The target is a protein from Paenibacillus xylanivorans with an AraC/XylS-type helix-turn-helix domain. Its site is mostly helical, mixing acidic and hydrophobic side chains, and the binder is a nanobody.

Target sequence: MQYYIRDHYPEPNLSLELVSNSAGLSSSYLGKLFKGSTGQSFSEYLNHTRLEMARELLLTTKDTAAKISETVGMYNITYFSTLFKKKYGASPSAYREQASIRGVEDDLFNGNQKSEGIGDNAD

Starting nanobody: QVQLQESGGGLVQPGGSLRLSCAASGSIFSIQYMGWYRQAPGKQRELVAAITPRSSAVYADSVKGRFTISRDNAKNTVYLQMNSLKPEDTAVYYCTAKDRLSSVRYWGQGTQVTVSS

The two are predicted to dock like this:
């Protein structure tokens, strides 16, 4: 079940009902099994998976929050932004900006250290 | 590829001012920040000031209150206003742009700033 979410989380219609029907099982039964084994509901786990991937994309791409929301399977941008802010403490755009500021501050700190590089080619 | 074009360096007396400009062009990667490094003779390059895509500015302590970084997003141009210049500000000033995705850093060719009586 968890591996299925990892492979399919971008699919906007992914739901416990859809997975249950394809497996020929009741969604109530699978939901209880899932929560028992993971400690989270299917919806909670899916949302956290999508939000974690969205966070990664915010830090590693130039895509807009709207584009990232669609990429991770969340087509309601307002709902996406609300959940993202709840989980990470800032809106998607503010989160990206905070990461840029931390990147500058890290470079200032490292630049003010004794960093007379000797034979170091790592960038 | 990103190309950076600097201008505005020169010779100035202590207490004077200069304004540096850096225009960015070319293939755009995910830019985390643009800014200015400087390198005095016999020293390592040090970050002086940087500005984020949403115009948050960060400064080294040695220049805080004297230097102001700003940007014109429409022109992809960053400016460094340097006031109250001191002899220790003498250096080659390099424009930089840091790519968020790969941590690749792009450099201008540098512009000399000399503060001398």
């Amino acid at each position: 079940m968890q591996y299925y979410i990892r492979d399919h989380y971008p699919e906007p219609n992914l739901s416990l009902e859809l997975v249950s029907n394809s497996a020929g099982l009741s969604s109530s039964y699978l939901g209880k099994l899932f929560k028992g084994s993971t400690g989270q509901s299917f919806s909670e786990y899916l949302n956290h998976t999508r939000l974690e991937m969205a966070r990664e994309l915010l830090l590693t791409t130039k895509d807009t929050a709207a584009k990232i929301s669609e990429t991770v399977g969340m087509y309601n941008i307002t709902y996406f932004s609300t959940l993202f802010k709840k989980k990470y403490g800032a809106s998607p755009s503010a989160y990206r900006e905070q990461a840029s500021i931390r990147g500058v501050e890290d470079d200032l700190f490292n630049g003010n250290q004794k960093s007379e590089g000797i034979g170091d080619n790592a960038d | 590829q990103v190309q950076l074009q600097e201008s505005g360096g020169g010779l100035v007396q202590p207490g004077g001012s200069l304004r540096l400009s850096c225009a960015a062009s070319g293939s755009i990667f995910s830019i985390q920040y643009m800014g200015w490094y400087r390198q005095a003779p016999g020293k390592q390059r040090e970050l002086v000031a940087a500005i984020t895509p949403r115009s948050s500015a960060v400064y080294a302590d040695s220049v805080k209150g004297r230097f102001t970084i700003s940007r014109d997003n429409a022109k992809n141009t960053v400016y460094l206003q340097m006031n109250s210049l001191k002899p220790e500000d003498t250096a080659v000033y390099y424009c930089t742009a840091k790519d968020r995705l790969s941590s690749v850093r792009y450099w201008g060719q540098g512009t000399q700033v000399t503060v001398s009586s």

Numbering runs sequentially along each chain rather than following an antibody scheme. All structures and binding outcomes here are computed, and none is measured. Each round changes the parent sequence, the best nanobody so far.

What do S56→M and R100→V do? The variant is predicted to bind worse and has no reliable pose. In CDR2, S56 hydrogen-bonds to target E97, which methionine's side chain cannot do. In CDR3, R100 lies against target L59 and R96, and valine would remove a possible charge repulsion but also much of that reach.

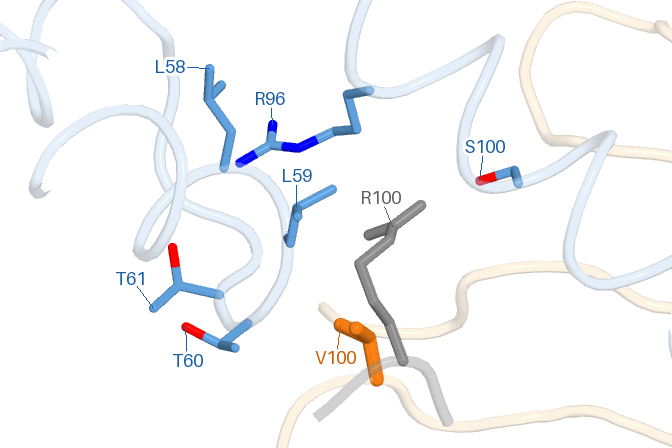
R100→V overlaid on the parent's pose near target L59 and R96, with the old side chain gray, the new one orange and target residues blue. These views use one predicted model apiece and draw its polar contacts as dashes; the discussion ignores those that don't recur across predictions.

How about S30→W with T52→R? Predicted affinity is lower, again without a dependable pose. S30 in CDR1 only grazes target K62, but T52 in CDR2 nestles against target E97, S100 and I101, hydrogen-bonding to E97. Either larger replacement may be hard to fit.

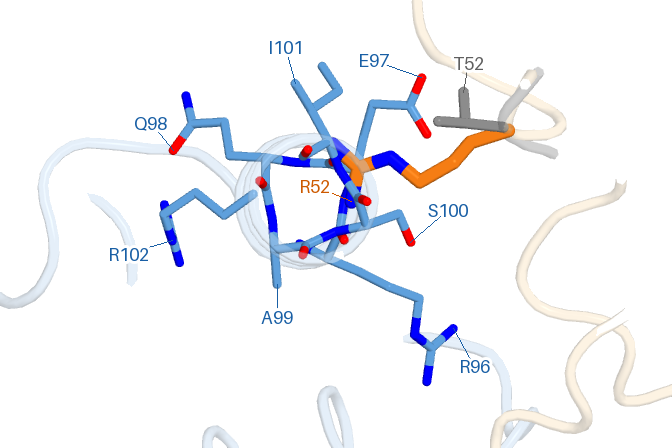
T52→R overlaid on the parent's pose near target E97, S100 and I101.

What happens with S30→A and L101→T? The design is predicted to bind better and becomes the parent sequence. A30 now rests against target K62, while T101 in CDR3 only brushes target T60, where leucine made fuller contact. One contact grows as another shrinks, so the source of the gain is unclear.

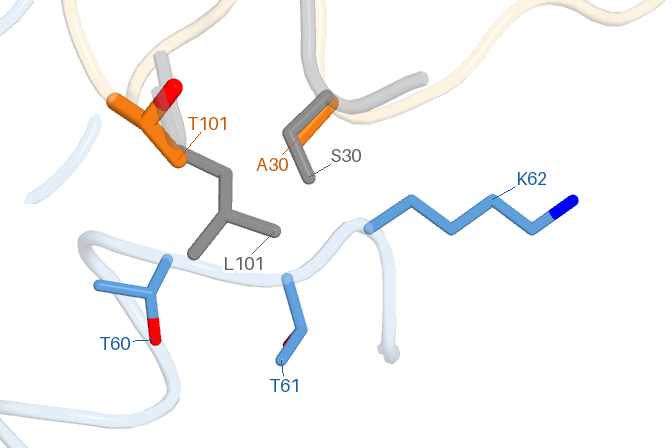
L101→T and S30→A near target T60, T61 and K62, with the old binder laid onto the new pose.

And Y33→F with T101→K? The modelled interaction gets much weaker, and no clear pose emerges. Y33 in CDR1 leans on target V104 and hydrogen-bonds to D107. Phenylalanine keeps the ring but lacks the hydroxyl, a plausible cost, though the lysine introduced near target T60 could also matter.

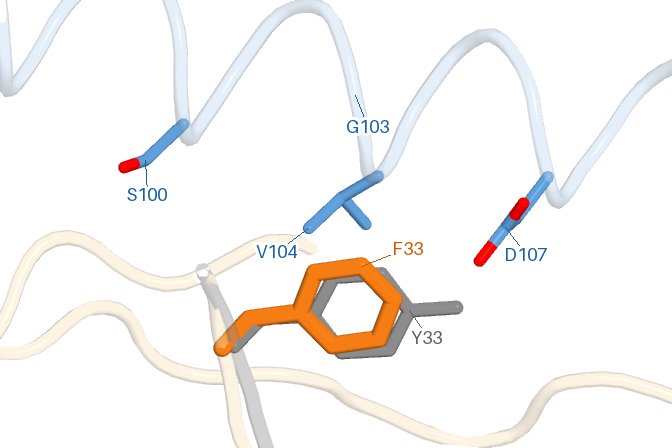
Y33→F beside target V104 and D107.

Where do F29→L and R54→K lead? They are predicted to be beneficial, and both are kept. L29 in CDR1 loses phenylalanine's faint touch on target K62. K54 in CDR2 sits against target E97 as arginine did, keeping a positive charge near that acid. These contacts do not explain the improvement.

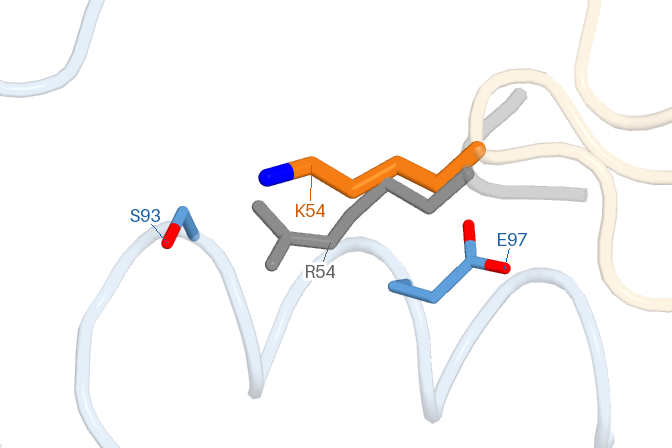
R54→K near target S93 and E97.

What about Q32→H and T52→K? This pair is predicted to bind far worse, leaving the pose uncertain. Q32 in CDR1 lies against target S100 and hydrogen-bonds to it through its backbone, an arrangement a ring might disturb. Lysine could complement target E97 in charge, but may be too long for threonine's place.

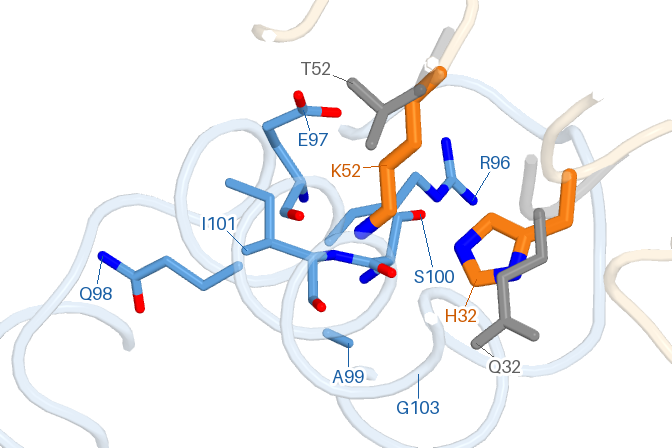
T52→K and Q32→H overlaid on the parent's pose near target E97, S100 and I101.

How do Y33→T and A50→M fare? Predicted affinity is much lower, with no trustworthy pose. Both original residues contact target V104. Threonine has a hydroxyl but probably cannot reach target D107 as tyrosine does, and methionine may crowd the space alanine occupies in CDR2.

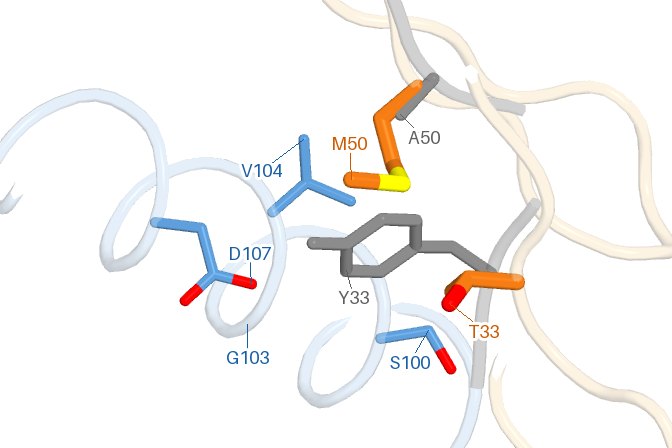
Y33→T and A50→M overlaid on the parent's pose near target V104 and D107.

What comes of K54→D and S56→Q? They are predicted to be strongly deleterious, and the model settles on no pose. Aspartate would put a negative charge beside target E97. Glutamine can donate a hydrogen bond, but may overshoot the spot from which serine reaches that same glutamate.

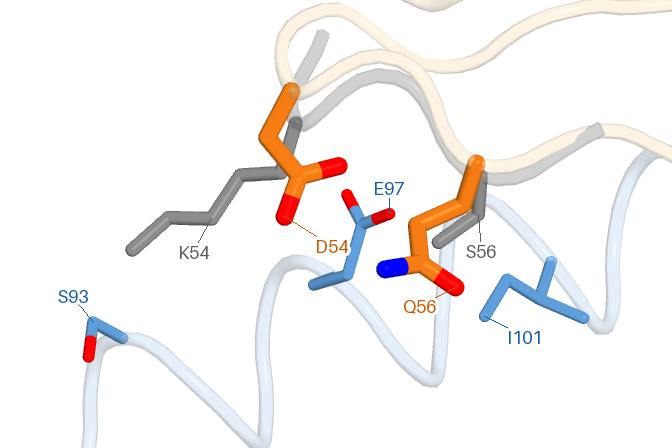
S56→Q and K54→D overlaid on the parent's pose near target E97 and I101.

What if the changes are T52→Y and S56→N? The variant is predicted to bind much worse and cannot be placed reliably. Both short hydroxyl side chains that bond to target E97 are replaced at once. The newcomers are polar too, which suggests that size and geometry matter here.

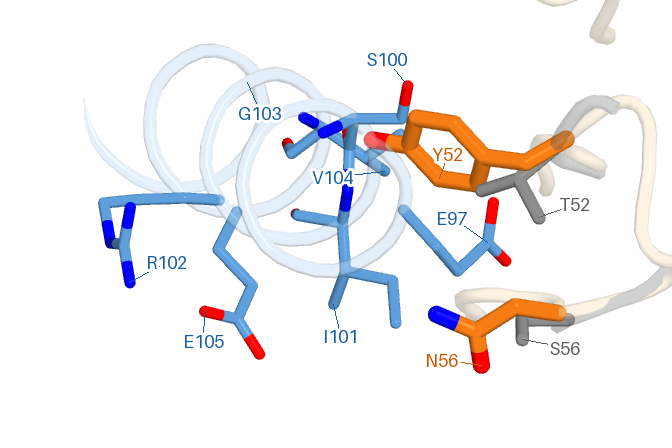
T52→Y and S56→N overlaid on the parent's pose near target E97, S100 and I101.

And Y33→I with P53→L? The modelled interaction becomes far weaker, with no convincing pose. Isoleucine offers a hydrophobic surface for target V104 but no hydrogen bond for D107. P53 only skims target E97 and S100, though its rigidity may help shape CDR2.

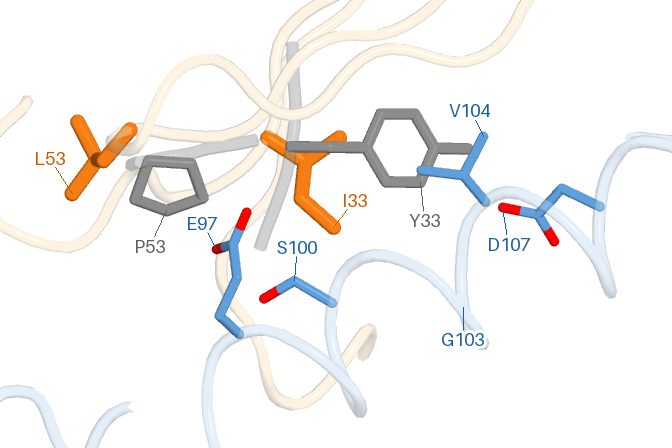
Y33→I and P53→L overlaid on the parent's pose near target E97, V104 and D107.

What do K54→R and S56→I bring? Predicted affinity is lower. The restored arginine still lies against target E97, and I56 keeps serine's contact with target I101 but loses the hydrogen bond to E97. That loss is a likely contributor, although this also undoes part of an earlier accepted pair.

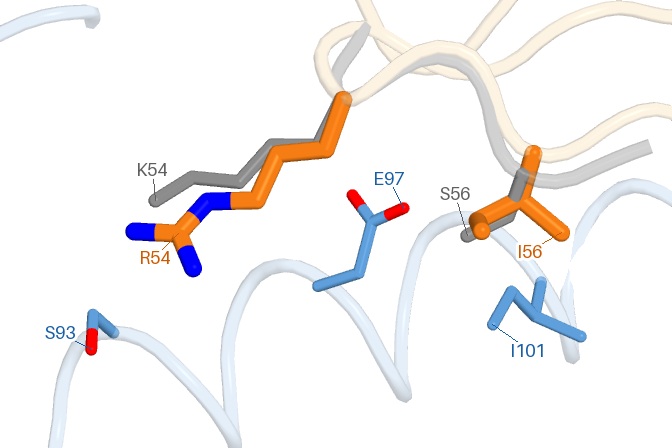
S56→I and K54→R near target E97 and I101.

How does the nanobody respond to R100→L and R105→S? It is predicted to bind far worse, and its pose is unresolved. In the parent sequence, R100 contacts target L59 and R96 and hydrogen-bonds to target S100, a bond leucine's side chain cannot make. Serine is too short and uncharged to replace the salt bridge from R105 in CDR3 to target D107.

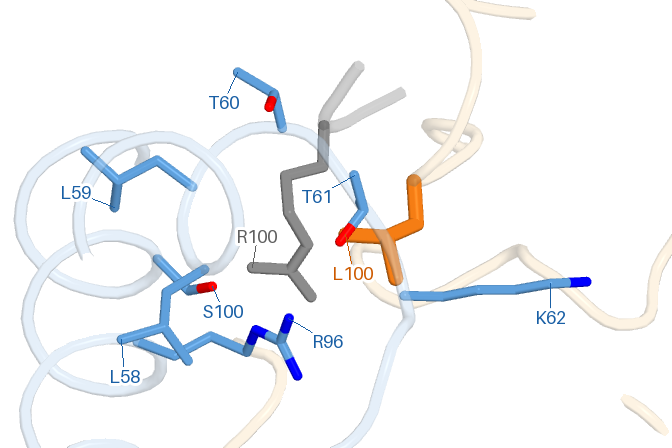
R100→L overlaid on the parent's pose near target L59, R96 and S100.

What about K98→R with R105→L? The pair is predicted to be neutral, so the parent sequence stays. R98 in CDR3 preserves lysine's salt bridge to target D107. L105 gives up its own bridge and a contact with target Q113, merely brushing G119 and N121. Meanwhile, binder R100 gains contact with target T60, and T101 hydrogen-bonds to that residue's backbone. The bridge from position 105 appears dispensable, pointing toward R100 as the larger loss in the previous round.

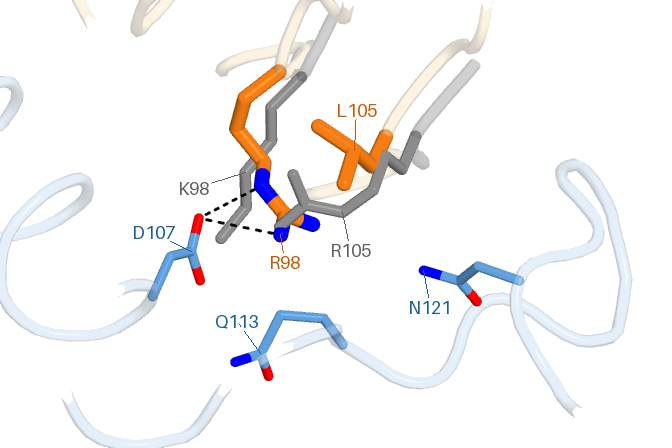
R105→L and K98→R near target D107, Q113 and N121.

Where do Y33→D and K54→G take the design? Predicted affinity drops sharply, and no firm pose is found. Aspartate would remove the ring from target V104 and bring a like charge toward D107, while glycine leaves no side chain to meet target E97.

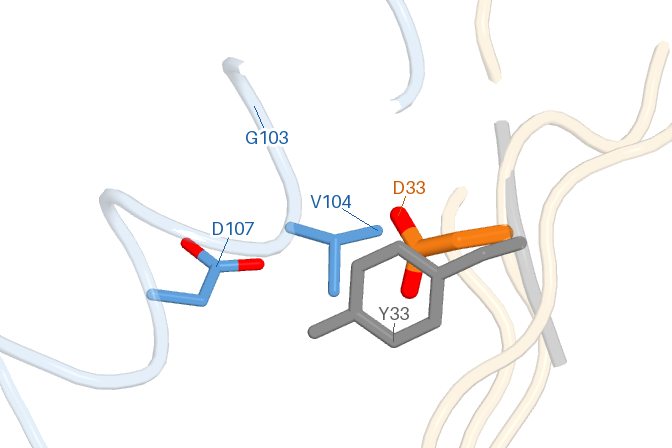
Y33→D near target G103, V104 and D107.

What happens with A50→G and S56→T? The modelled interaction gets stronger, and both changes carry forward. T56 retains the hydrogen bond to target E97 and the contact with I101, while adding a methyl group. G50 only grazes target V104, but binder Y33 gains contact with target G103, and binder V58 with target L108. Trimming position 50 may let the surfaces settle together, though neither change is tested alone.

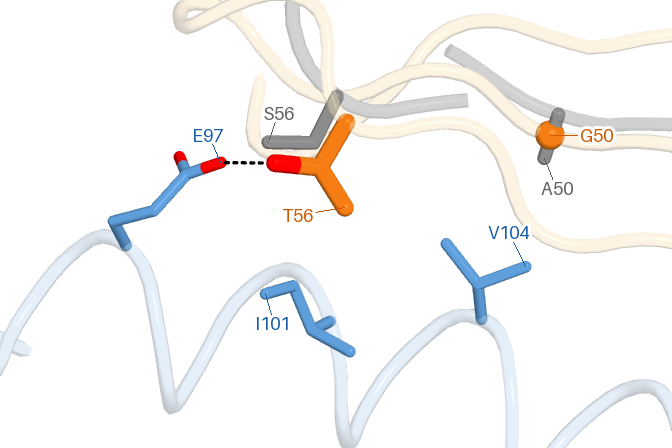
S56→T and A50→G near target E97, I101 and V104.

And S103→G with R105→L? This variant is predicted to bind better and becomes the parent sequence. Neither new CDR3 residue contacts the target consistently, and the bridge from position 105 to target D107 is gone. Elsewhere, binder A30 gains contact with target T61 and K62, and T101 hydrogen-bonds to the backbone of target T60. That bond also appeared in the other R105→L variant, hinting at an indirect adjustment of the loop.

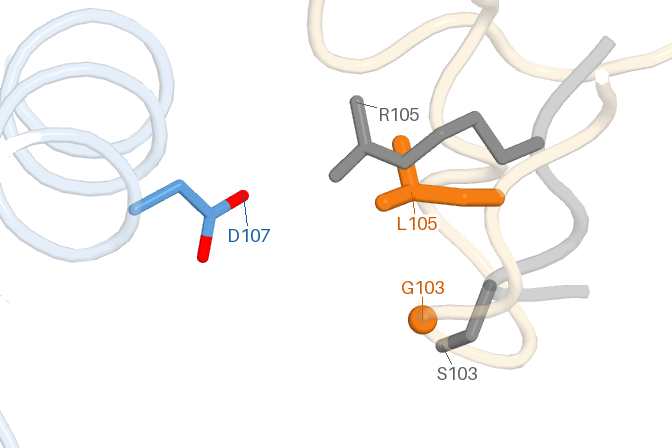
R105→L and S103→G, shown with target D107.

This is the best design overall, carrying F29→L, S30→A, A50→G, R54→K, S56→T, L101→T, S103→G and R105→L. It is predicted to bind far better than the starting nanobody, with moderate confidence in the modelled interface.

Final nanobody: QVQLQESGGGLVQPGGSLRLSCAASGSILAIQYMGWYRQAPGKQRELVAGITPKSTAVYADSVKGRFTISRDNAKNTVYLQMNSLKPEDTAVYYCTAKDRTSGVLYWGQGTQVTVSS

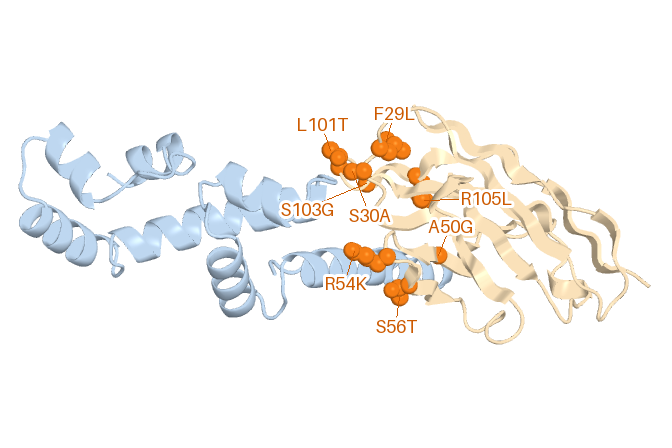
The final complex, with the target pale blue, the binder pale orange and side chains that differ from the start as orange spheres.

So what does this target want? Because changes come in pairs, single-position preferences are inferences. Around target E97, the predictions favor short hydroxyl side chains at binder positions 52 and 56, with lysine at 54. At target D107, they favor binder Y33, whose ring also covers V104, and a positive residue at 98. Binder L47 and V58 supply hydrophobic contacts with target L108, and position 50 does best small. Binder Q32 and R100 hold target S100, while A30 and T101 meet the stretch from target T60 to K62.

The predictions argue against replacing binder Y33 or R100, putting long or bulky side chains at 52, dropping the hydroxyl at 56, or placing acids beside target E97 and D107. They do not require a second salt bridge to D107 from binder position 105.